The starting design is a nanobody of 117 residues, directed at a phospholipid-binding protein from Psychrobacter.

Target sequence, possibly one domain of the protein: MAKKVPEGQQCLNYNGKSPATPSMTVSNIPTGAESLVFVYNDVSNKRMQHGGHGIVEFALPEGATSAEVPRVFGHTYEVPVGIEMVAEYRNRKGEAGGAYKPPCSGGKNHLYTVDVQAWQGDSVLAETTVEMGRY

Starting nanobody: QVQLAESGGGLVQPGGSLRLSCSASGGDFSKFDYGWYRQAPGKQRELVASILNDDSPETNYADSVKGRFTISRDNVEKRVYLEMNNLKPEDTAVYYCNADDDDDEYWGQGTQVTVSS

Predicted complex (target, then binder):
């Protein structure tokens, strides 16, 4: 069974209820990593496949090998302490932007993913892709 | 600029069949995801069926209509269809055609389907 985006976590246009990024604990962070970058994608939509749903960066405490990453609410530029917006999401013409766009296919069963990258300076030390679910 | 027009709604008896048609004009037909949505009085609009653009021609159905409804598209005639079989009173609603490309979302004005007991 394919994982589904939880009800209410879809975009406000389709009756989302305070939608936000999934809760995430990132473990096995490489030694020397200074931040984690989260790249949110709709892989069923080629224009949204490379961070089209937003890109944010979480600053790591020195020496961290794991981190609990705060949720980022959709449809706003406001981000939690420790988070910086790297790229706003791609929005429709005339729509307000923000740091994270929740799944917004209208229930057309698109696959949503997040790429989690550990960075040191300008180098990516590790990367993995996590399935967020279908919506 | 895209315009969607639904047709094929009407009054049918339970167990009957209808075929809804949605004509699309004013855009690149093959680039859109298409969906049929429905809204009954006092309820939120819900997805009934969807068919993704030509790059990903996957179909999807609400659990309540699986096995009874079929979505399809005709790229030559620029139409999207919803074939509805074994209709039930709970299928009574206004049915809306939806088109969504990377930049914009479009809705038709809707066609009434009434399944009278």
């Amino acid at each position: 069974m394919a994982k589904k985006v939880p009800e209410g976590q879809q975009c406000l246009n389709y009756n989302g209820k305070s939608p936000a990024t999934p809760s995430m604990t990132v473990s096995n962070i490489p030694t020397g990593a200074e931040s984690l970058v989260f790249v949110y994608n709709d892989v069923s939509n080629k224009r949204m496949q490379h961070g089209g749903h937003g890109i944010v960066e979480f600053a790591l405490p020195e020496g961290a090998t794991s981190a609990e990453v705060p949720r980022v609410f959709g449809h706003t530029y406001e981000v939690p302490v420790g988070i910086e917006m790297v790229a706003e999401y791609r929005n429709r013409k005339g729509e307000a932007g923000g740091a994270y766009k929740p799944p917004c296919s209208g229930g057309k069963n698109h696959l949503y993913t997040v790429d989690v990258q550990a960075w040191q300076g300008d180098s990516v030390l590790a990367e993995t892709t996590v399935e967020m679910g279908r919506y | 600029q895209v315009q969607l027009a639904e047709s094929g709604g009407g009054l049918v008896q339970p167990g009957g069949s209808l075929r809804l048609s949605c004509s699309a004009s004013g855009g690149d037909f093959s680039k859109f995801d298409y969906g049929w949505y429905r809204q009954a009085p006092g309820k939120q609009r819900e997805l009934v069926a969807s068919i993704l653009n030509d790059d990903s021609p996957e179909t999807n159905y609400a659990d309540s209509v699986k096995g009874r409804f079929t979505i399809s598209r005709d790229n030559v005639e620029k139409r999207v269809y919803l074939e509805m079989n074994n209709l039930k009173p709970e299928d009574t609603a206004v049915y809306y055609c939806n088109a969504d490309d990377d930049d914009d979302e479009y809705w038709g004005q809707g066609t009434q389907v009434t399944v009278s007991s």

Every structure and binding effect described here is computed, not measured. Residues are numbered sequentially along each chain, without an antibody numbering scheme.

The nanobody sits on a site made mostly of loops and rich in arginine and lysine. Its acidic CDR3 forms salt bridges with target Arg47, Arg90 and Arg92 and reaches target Asn13 and Tyr14. Binder Asp33, Tyr37, Ser50 and Asn98 gather around target Lys108. Each round makes one change to the best design so far, called the parent.

## Round 1: position 34

The takeaway for tyrosine 34 to arginine is that predicted binding deteriorates. Both side chains at this CDR1 position only graze target Lys108, so direct contacts explain little. Elsewhere, binder Asp55 loses its salt bridge with target Lys46, which may reflect a shift in how the nanobody sits. Tyr34 stays.

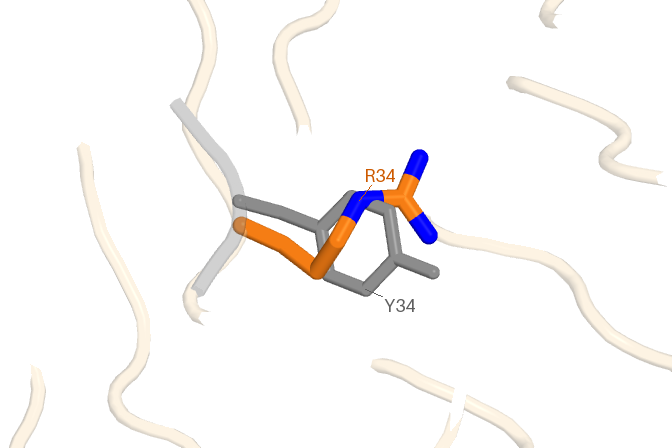
Tyrosine 34 to arginine, with the old side chain gray and the new one orange; target residues are blue in close-ups, though none is near enough to appear here. In every panel, a dashed line is a polar contact in that particular model; the discussion ignores those that don't recur across predictions.

## Round 2: position 103

The bottom line on aspartate 103 to leucine is poorer predicted binding. In CDR3, Asp103 lies against target Arg47 and forms salt bridges with it and Arg90. Leucine cannot pair with either charge, a plausible cost, but the variant's placement is too uncertain to show what it does instead. The parent stands.

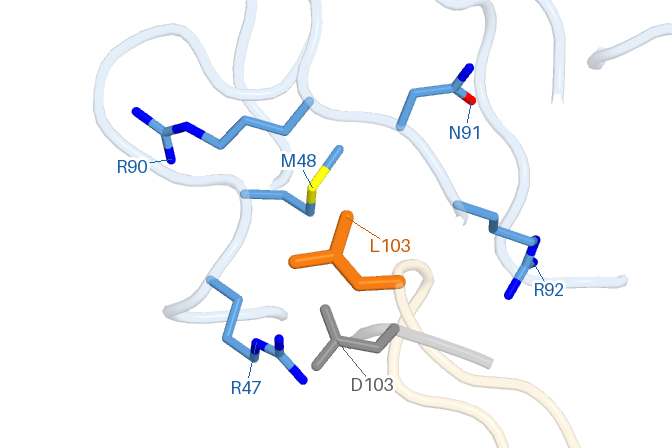
Aspartate 103 to leucine, with target Arg47, Met48, Arg90, Asn91 and Arg92.

## Round 3: position 105

With glutamate 105 to aspartate, the modelled grip on the target is looser than before. Glu105, in CDR3, hydrogen-bonds to target Asn13 and Tyr14. The shorter aspartate gives up both for a salt bridge with target Arg92, and binder Asp55 loses its bridge to target Lys46. Since the charge is unchanged, reach toward Asn13 and Tyr14 may be what matters. The change is dropped.

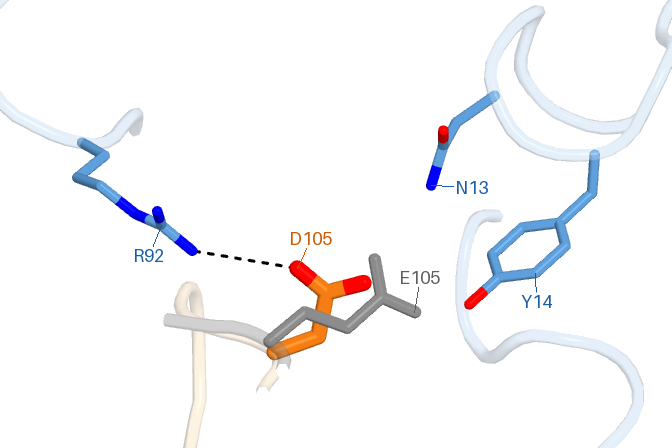
Glutamate 105 to aspartate, with target Asn13, Tyr14 and Arg92.

## Round 4: position 103

Aspartate 103 to glutamate, set against the parent, is predicted to bind more strongly. The longer acid keeps the packing and salt bridge with target Arg47, loses the bridge to Arg90, and adds a hydrogen bond between its backbone and that of target Lys93. Next door, binder Asp102 gains a backbone hydrogen bond to target Arg47 and a salt bridge with target Lys101, so the benefit may come from the loop settling differently. Glu103 is carried forward.

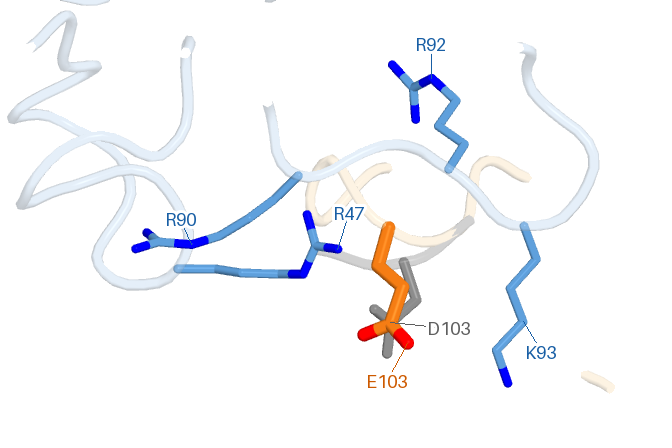
Aspartate 103 to glutamate, with target Arg47, Arg90, Arg92 and Lys93.

## Round 5: position 103

Glutamate 103 to phenylalanine gives lower computed affinity than the parent. The ring rests against target Arg47 and Arg90, and the backbone bond to Lys93 survives, but this position's salt bridge is gone. Binder Asp102 also loses the two interactions it has just gained. New contacts, including those from binder Asp101 to target Asn45 and Arg47, apparently do not compensate. Glu103 stays.

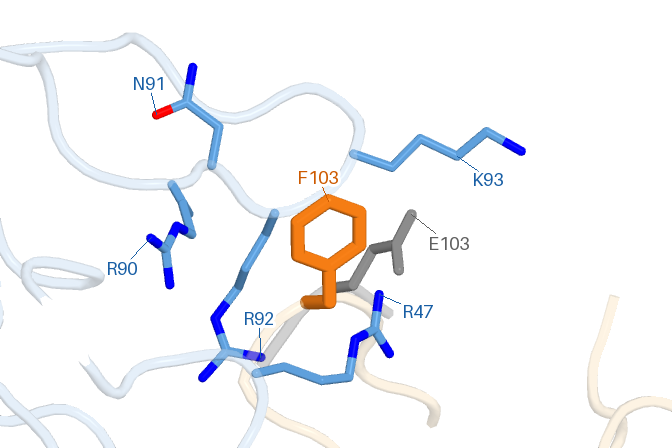
Glutamate 103 to phenylalanine, with target Arg47 and Arg90 through Lys93.

## Round 6: position 101

Against the parent, aspartate 101 to leucine likely loses on predicted binding. This CDR3 aspartate only brushes target Asn45 and Arg47, and leucine finds no lasting contact. The cost seems indirect: among other rearrangements, binder Asp100 loses its salt bridge with target Arg92, and binder Glu103 gains one with target Lys101 but comes close to the like charge of target Asp42. The parent is kept.

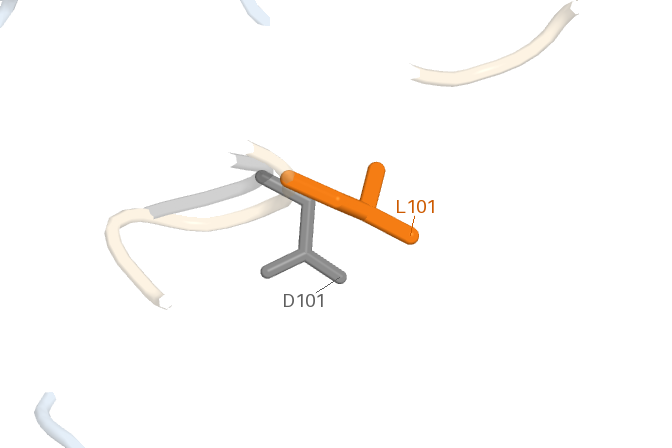
Aspartate 101 to leucine, with no target residue close enough to be drawn.

## Round 7: position 50

The takeaway for serine 50 to tryptophan is that predicted binding deteriorates sharply. The small CDR2 serine fits against target Lys108, while the tryptophan variant cannot be placed reliably. A large ring probably crowds the space where several binder residues meet that lysine. Ser50 stays.

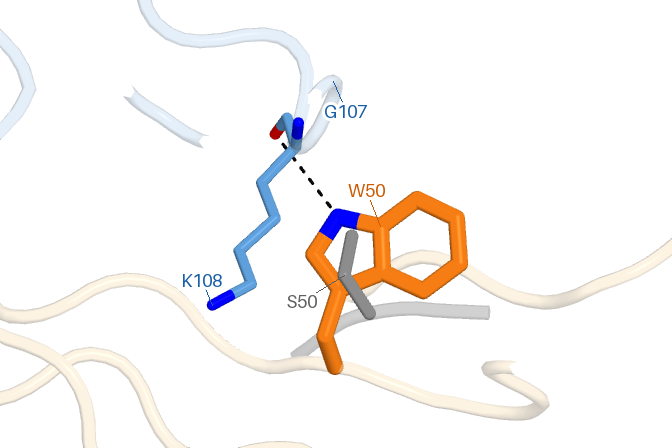
Serine 50 to tryptophan, with target Gly107 and Lys108.

## Round 8: position 33

The bottom line on aspartate 33 to tryptophan is much poorer predicted binding. Asp33, in CDR1, touches target Lys108 and hydrogen-bonds to target His110. No dependable arrangement emerges with tryptophan. The change adds bulk and removes an acidic hydrogen-bond acceptor beside a lysine, and either could be responsible. It is dropped.

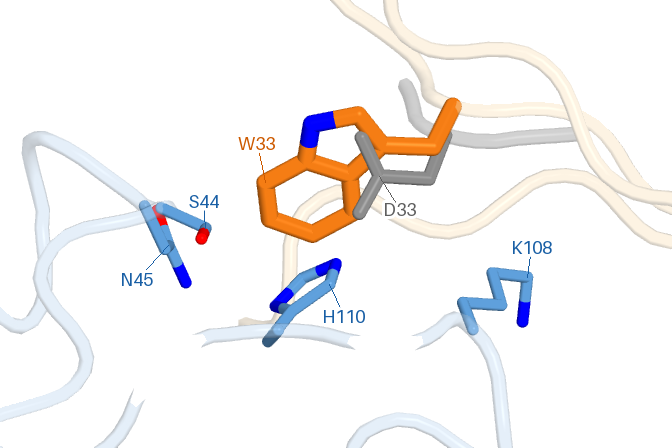
Aspartate 33 to tryptophan, with target Ser44, Asn45, Lys108 and His110.

## Round 9: position 105

With glutamate 105 to arginine, the modelled grip is far looser than before. In this parent, Glu105 hydrogen-bonds to target Tyr14; where the arginine variant sits is uncertain. Round 3 shows that this position can reach target Arg92, so repulsion between two arginines is a reasonable guess. The parent stands.

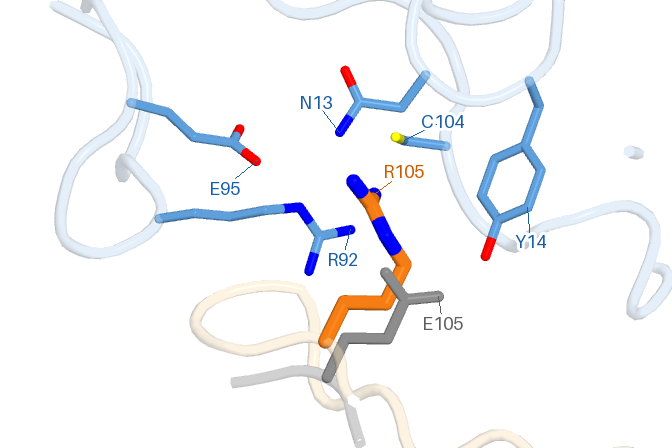
Glutamate 105 to arginine, with target Asn13, Tyr14, Arg92, Glu95 and Cys104.

## Round 10: position 102

Aspartate 102 to glutamate, set against the parent, is about equivalent in predicted binding. Either acid at this CDR3 position lies against target Met48, makes a backbone hydrogen bond to Arg47 and sits near the like charge of Asp42. Glutamate lacks the aspartate's salt bridges with target Arg92 and Lys101, and the contacts do not explain why that costs so little. Asp102 is retained.

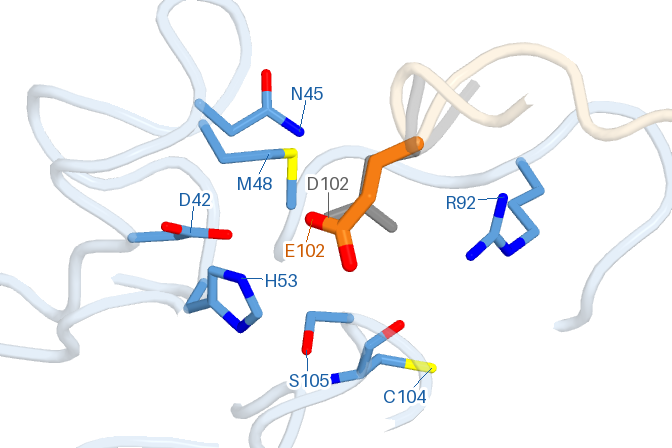
Aspartate 102 to glutamate, with target residues including Asp42, Met48, His53 and Arg92.

## Round 11: position 105

Glutamate 105 to proline gives higher computed affinity than the parent. The hydrogen bond to target Tyr14 gives way to packing against both Asn13 and Tyr14. Binder Asn98 and Asp100 now hydrogen-bond to that tyrosine, and binder Asp101 gains a backbone bond to target Asn45. Some contacts go, including the salt bridge from binder Asp100 to target Arg92.

Proline restricts the backbone and offers a compact nonpolar ring that suits an aromatic neighbor, so it may help organize CDR3 around target Tyr14. Pro105 is carried forward with Glu103.

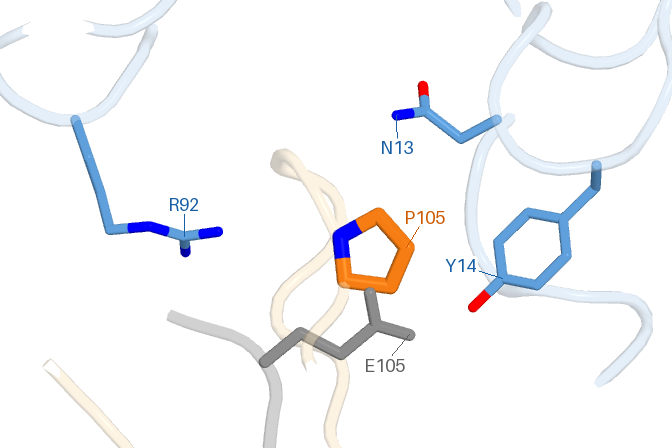
Glutamate 105 to proline, with target Asn13, Tyr14 and Arg92.

## Round 12: position 100

Against the parent, aspartate 100 to tryptophan is expected to lose heavily on binding. Asp100, in CDR3, now hydrogen-bonds to target Tyr14, rests against target Ser105 and forms a salt bridge with target Lys108. The variant has no trustworthy placement. A bulky neutral ring is probably a poor substitute for a small acid that links these parts of the site. Asp100 stays.

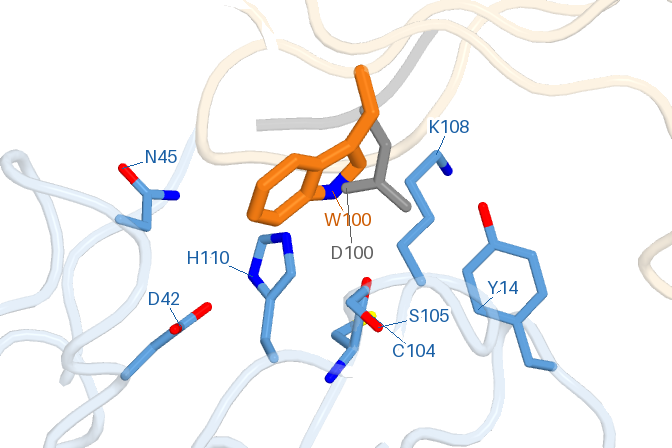
Aspartate 100 to tryptophan, with target residues including Tyr14, Ser105 and Lys108.

## Round 13: position 103

The takeaway for glutamate 103 to tyrosine is that predicted binding improves. In the proline-bearing parent, Glu103 has no salt bridge: it touches target Asn91 and Arg92, hydrogen-bonds to the Arg92 backbone and sits near the like charge of Glu95. Tyrosine removes that repulsion and spreads across target Arg47, Met48, Arg90, Asn91 and Arg92. Binder Asp102 and Asp104 gain backbone hydrogen bonds to target Lys101 and Glu95 respectively, though a few other contacts are lost.

Aromatic rings pack well against arginines, yet phenylalanine loses in round 5. There it replaces a glutamate that makes a salt bridge, which may account for the difference. Because the parents differ, the effect of tyrosine's hydroxyl cannot be separated from that of binder Pro105. Tyr103 is carried forward with Pro105.

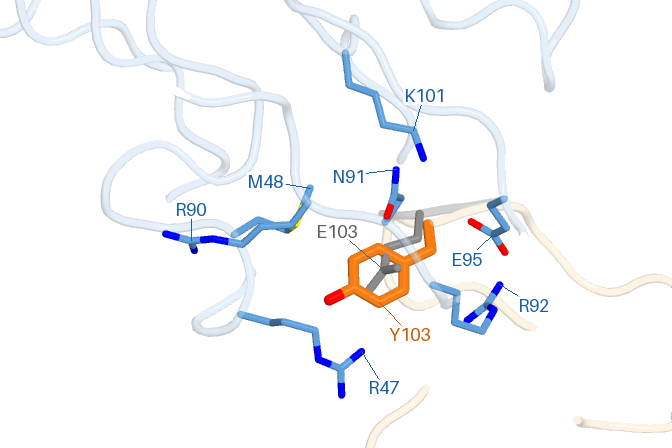
Glutamate 103 to tyrosine, with target residues including Arg47, Met48, Arg90, Arg92 and Glu95.

## Round 14: position 101

The bottom line on aspartate 101 to glutamine is much poorer predicted binding. Asp101 is now well engaged, with salt bridges to target Arg47 and Arg92 and a backbone hydrogen bond to Asn45. Neutral glutamine holds no consistent contact, and binder Tyr37, Asn98 and Asp100 each lose an interaction with target Tyr14. The aspartate seems to steady the interface beyond its own partners, and it stays.

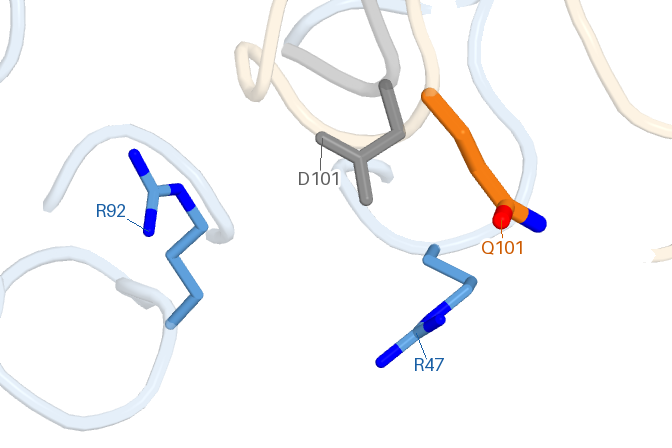
Aspartate 101 to glutamine, with target Arg47 and Arg92.

## Round 15: position 104

With aspartate 104 to lysine, the modelled grip is far looser than before. This CDR3 aspartate forms a salt bridge with target Lys101, a hydrogen bond to Asn13, and backbone bonds to Arg92 and Glu95. Its closeness to acidic Glu95 might seem to invite a positive charge, but lysine only skims Arg92 and Glu95, and binder Asp100 loses its bridge to target Lys108. The basic neighbors appear to matter more than the acidic one. Asp104 stays.

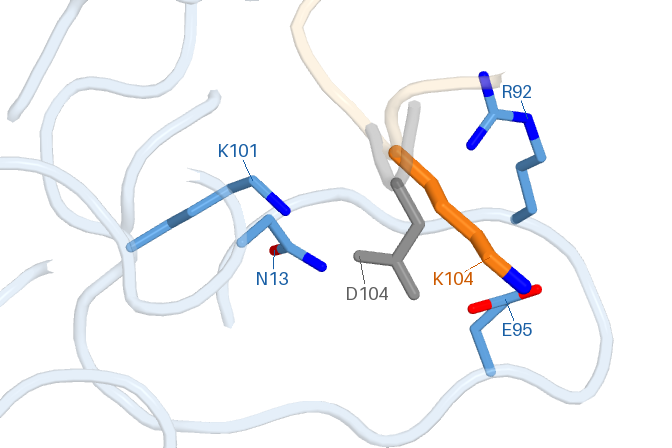
Aspartate 104 to lysine, with target Asn13, Arg92, Glu95 and Lys101.

## Round 16: position 102

Aspartate 102 to arginine, set against the parent, is predicted to bind far more weakly. Asp102 hydrogen-bonds to target His53 and Tyr112 despite lying near target Asp42. Arginine keeps the contact with target Met48 and the backbone bond to Lys101, but loses the bonds to His53 and Tyr112 and meets another like charge in Arg47. Binder Asp100 also loses its bridge to target Lys108. Both size and charge may be at fault, and the change is dropped.

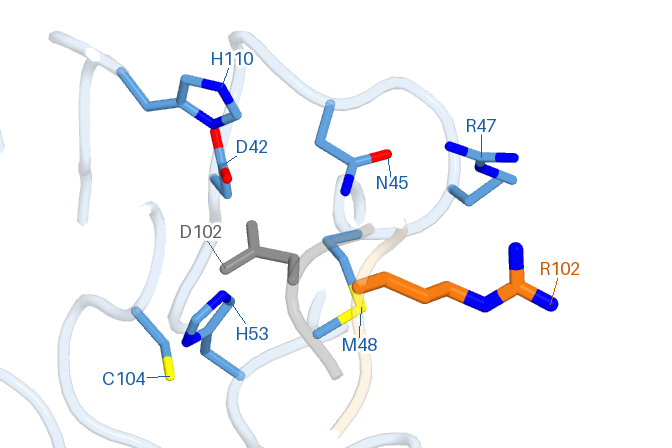
Aspartate 102 to arginine, with target residues including Asp42, Arg47, Met48 and His53.

## Round 17: position 101

Aspartate 101 to glutamate gives far lower computed affinity than the parent. The aspartate bridges target Arg47 and Arg92, whereas the glutamate variant cannot be positioned with any certainty. With leucine and glutamine also losing here, this suggests that the position needs aspartate's short reach and that charge alone is insufficient. The parent is kept.

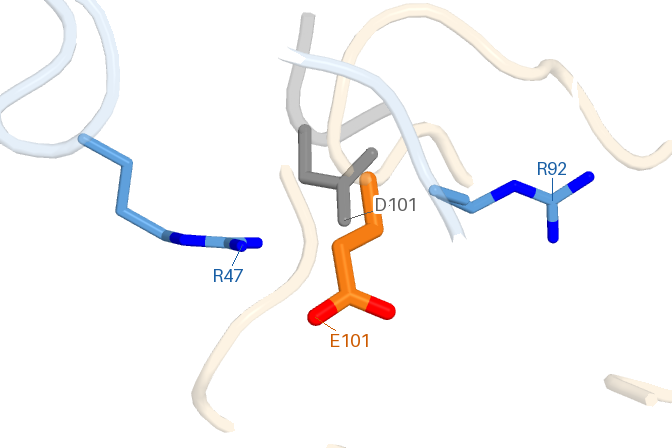
Aspartate 101 to glutamate, with target Arg47 and Arg92.

## Round 18: position 50

Against the parent, serine 50 to glutamine is expected to lose on binding by a wide margin. Glutamine still touches target Lys108 and adds a hydrogen bond to the backbone of target Gly106. However, binder Asp33 and Tyr37 lose their hydrogen bonds to target His110 and Lys108 respectively, and binder Leu47 comes off target Gly107. A new salt bridge from Asp33 to Lys108 and framework contacts with target Asn15 do not make up for it. As with tryptophan, a larger side chain probably disturbs a close fit. Ser50 stays.

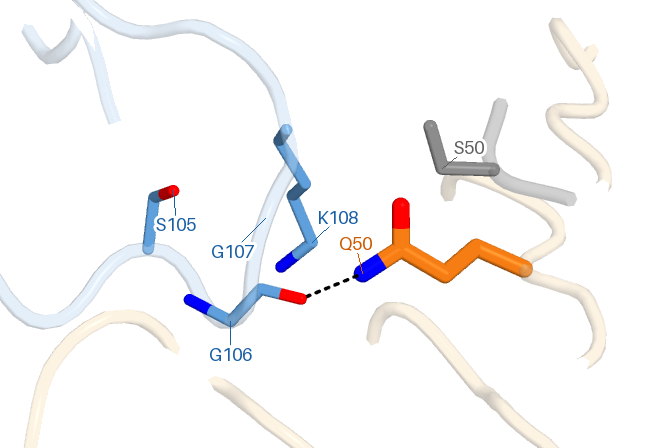
Serine 50 to glutamine, with target Ser105, Gly106, Gly107 and Lys108.

## The resulting design and what the target favors

The best design comes from round 13 and differs from the start by aspartate 103 to tyrosine and glutamate 105 to proline. Its predicted binding is far better than the starting design's, and its interface is modelled with confidence.

Final nanobody: QVQLAESGGGLVQPGGSLRLSCSASGGDFSKFDYGWYRQAPGKQRELVASILNDDSPETNYADSVKGRFTISRDNVEKRVYLEMNNLKPEDTAVYYCNADDDYDPYWGQGTQVTVSS

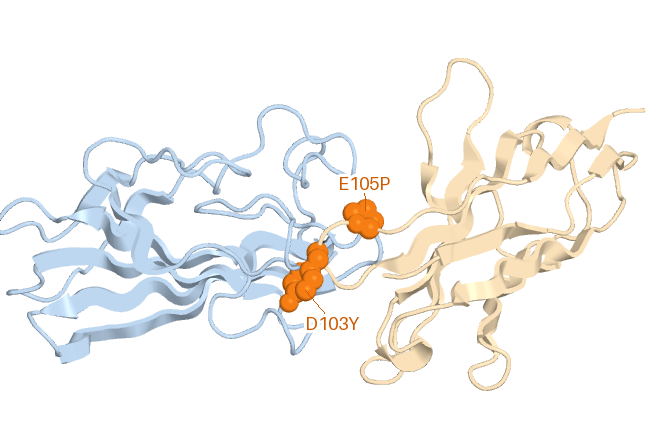
The whole final complex, with the target pale blue, the binder pale orange and the changed side chains, Tyr103 and Pro105, as orange spheres.

The predictions favor a CDR3 that meets this basic site with short acids. Binder Asp100 pairs with target Lys108, Asp101 with target Arg47 and Arg92, and Asp104 with target Lys101, while Asp102 hydrogen-bonds to target His53 and Tyr112. Glutamate is tolerated at binder position 102 in an earlier parent but is strongly disfavored at 101.

Alongside those acids, the predictions favor proline at binder position 105, against target Asn13 and Tyr14, and in that setting tyrosine at 103, across the target's arginines. Target Tyr14 and Lys108 act as anchors, each met by binder Tyr37, Asn98 and Asp100. Around the lysine, the small polar side chains of binder Asp33 and Ser50 are preferred to the larger ones tried.

The changes to avoid, on these predictions, are added bulk at binder positions 33, 50 and 100, positive charge at 34, 102, 104 and 105, and replacement of Asp101. Contacts in CDR3 shift as neighboring residues change, so a kind of side chain that loses in one parent can be worth trying again in another.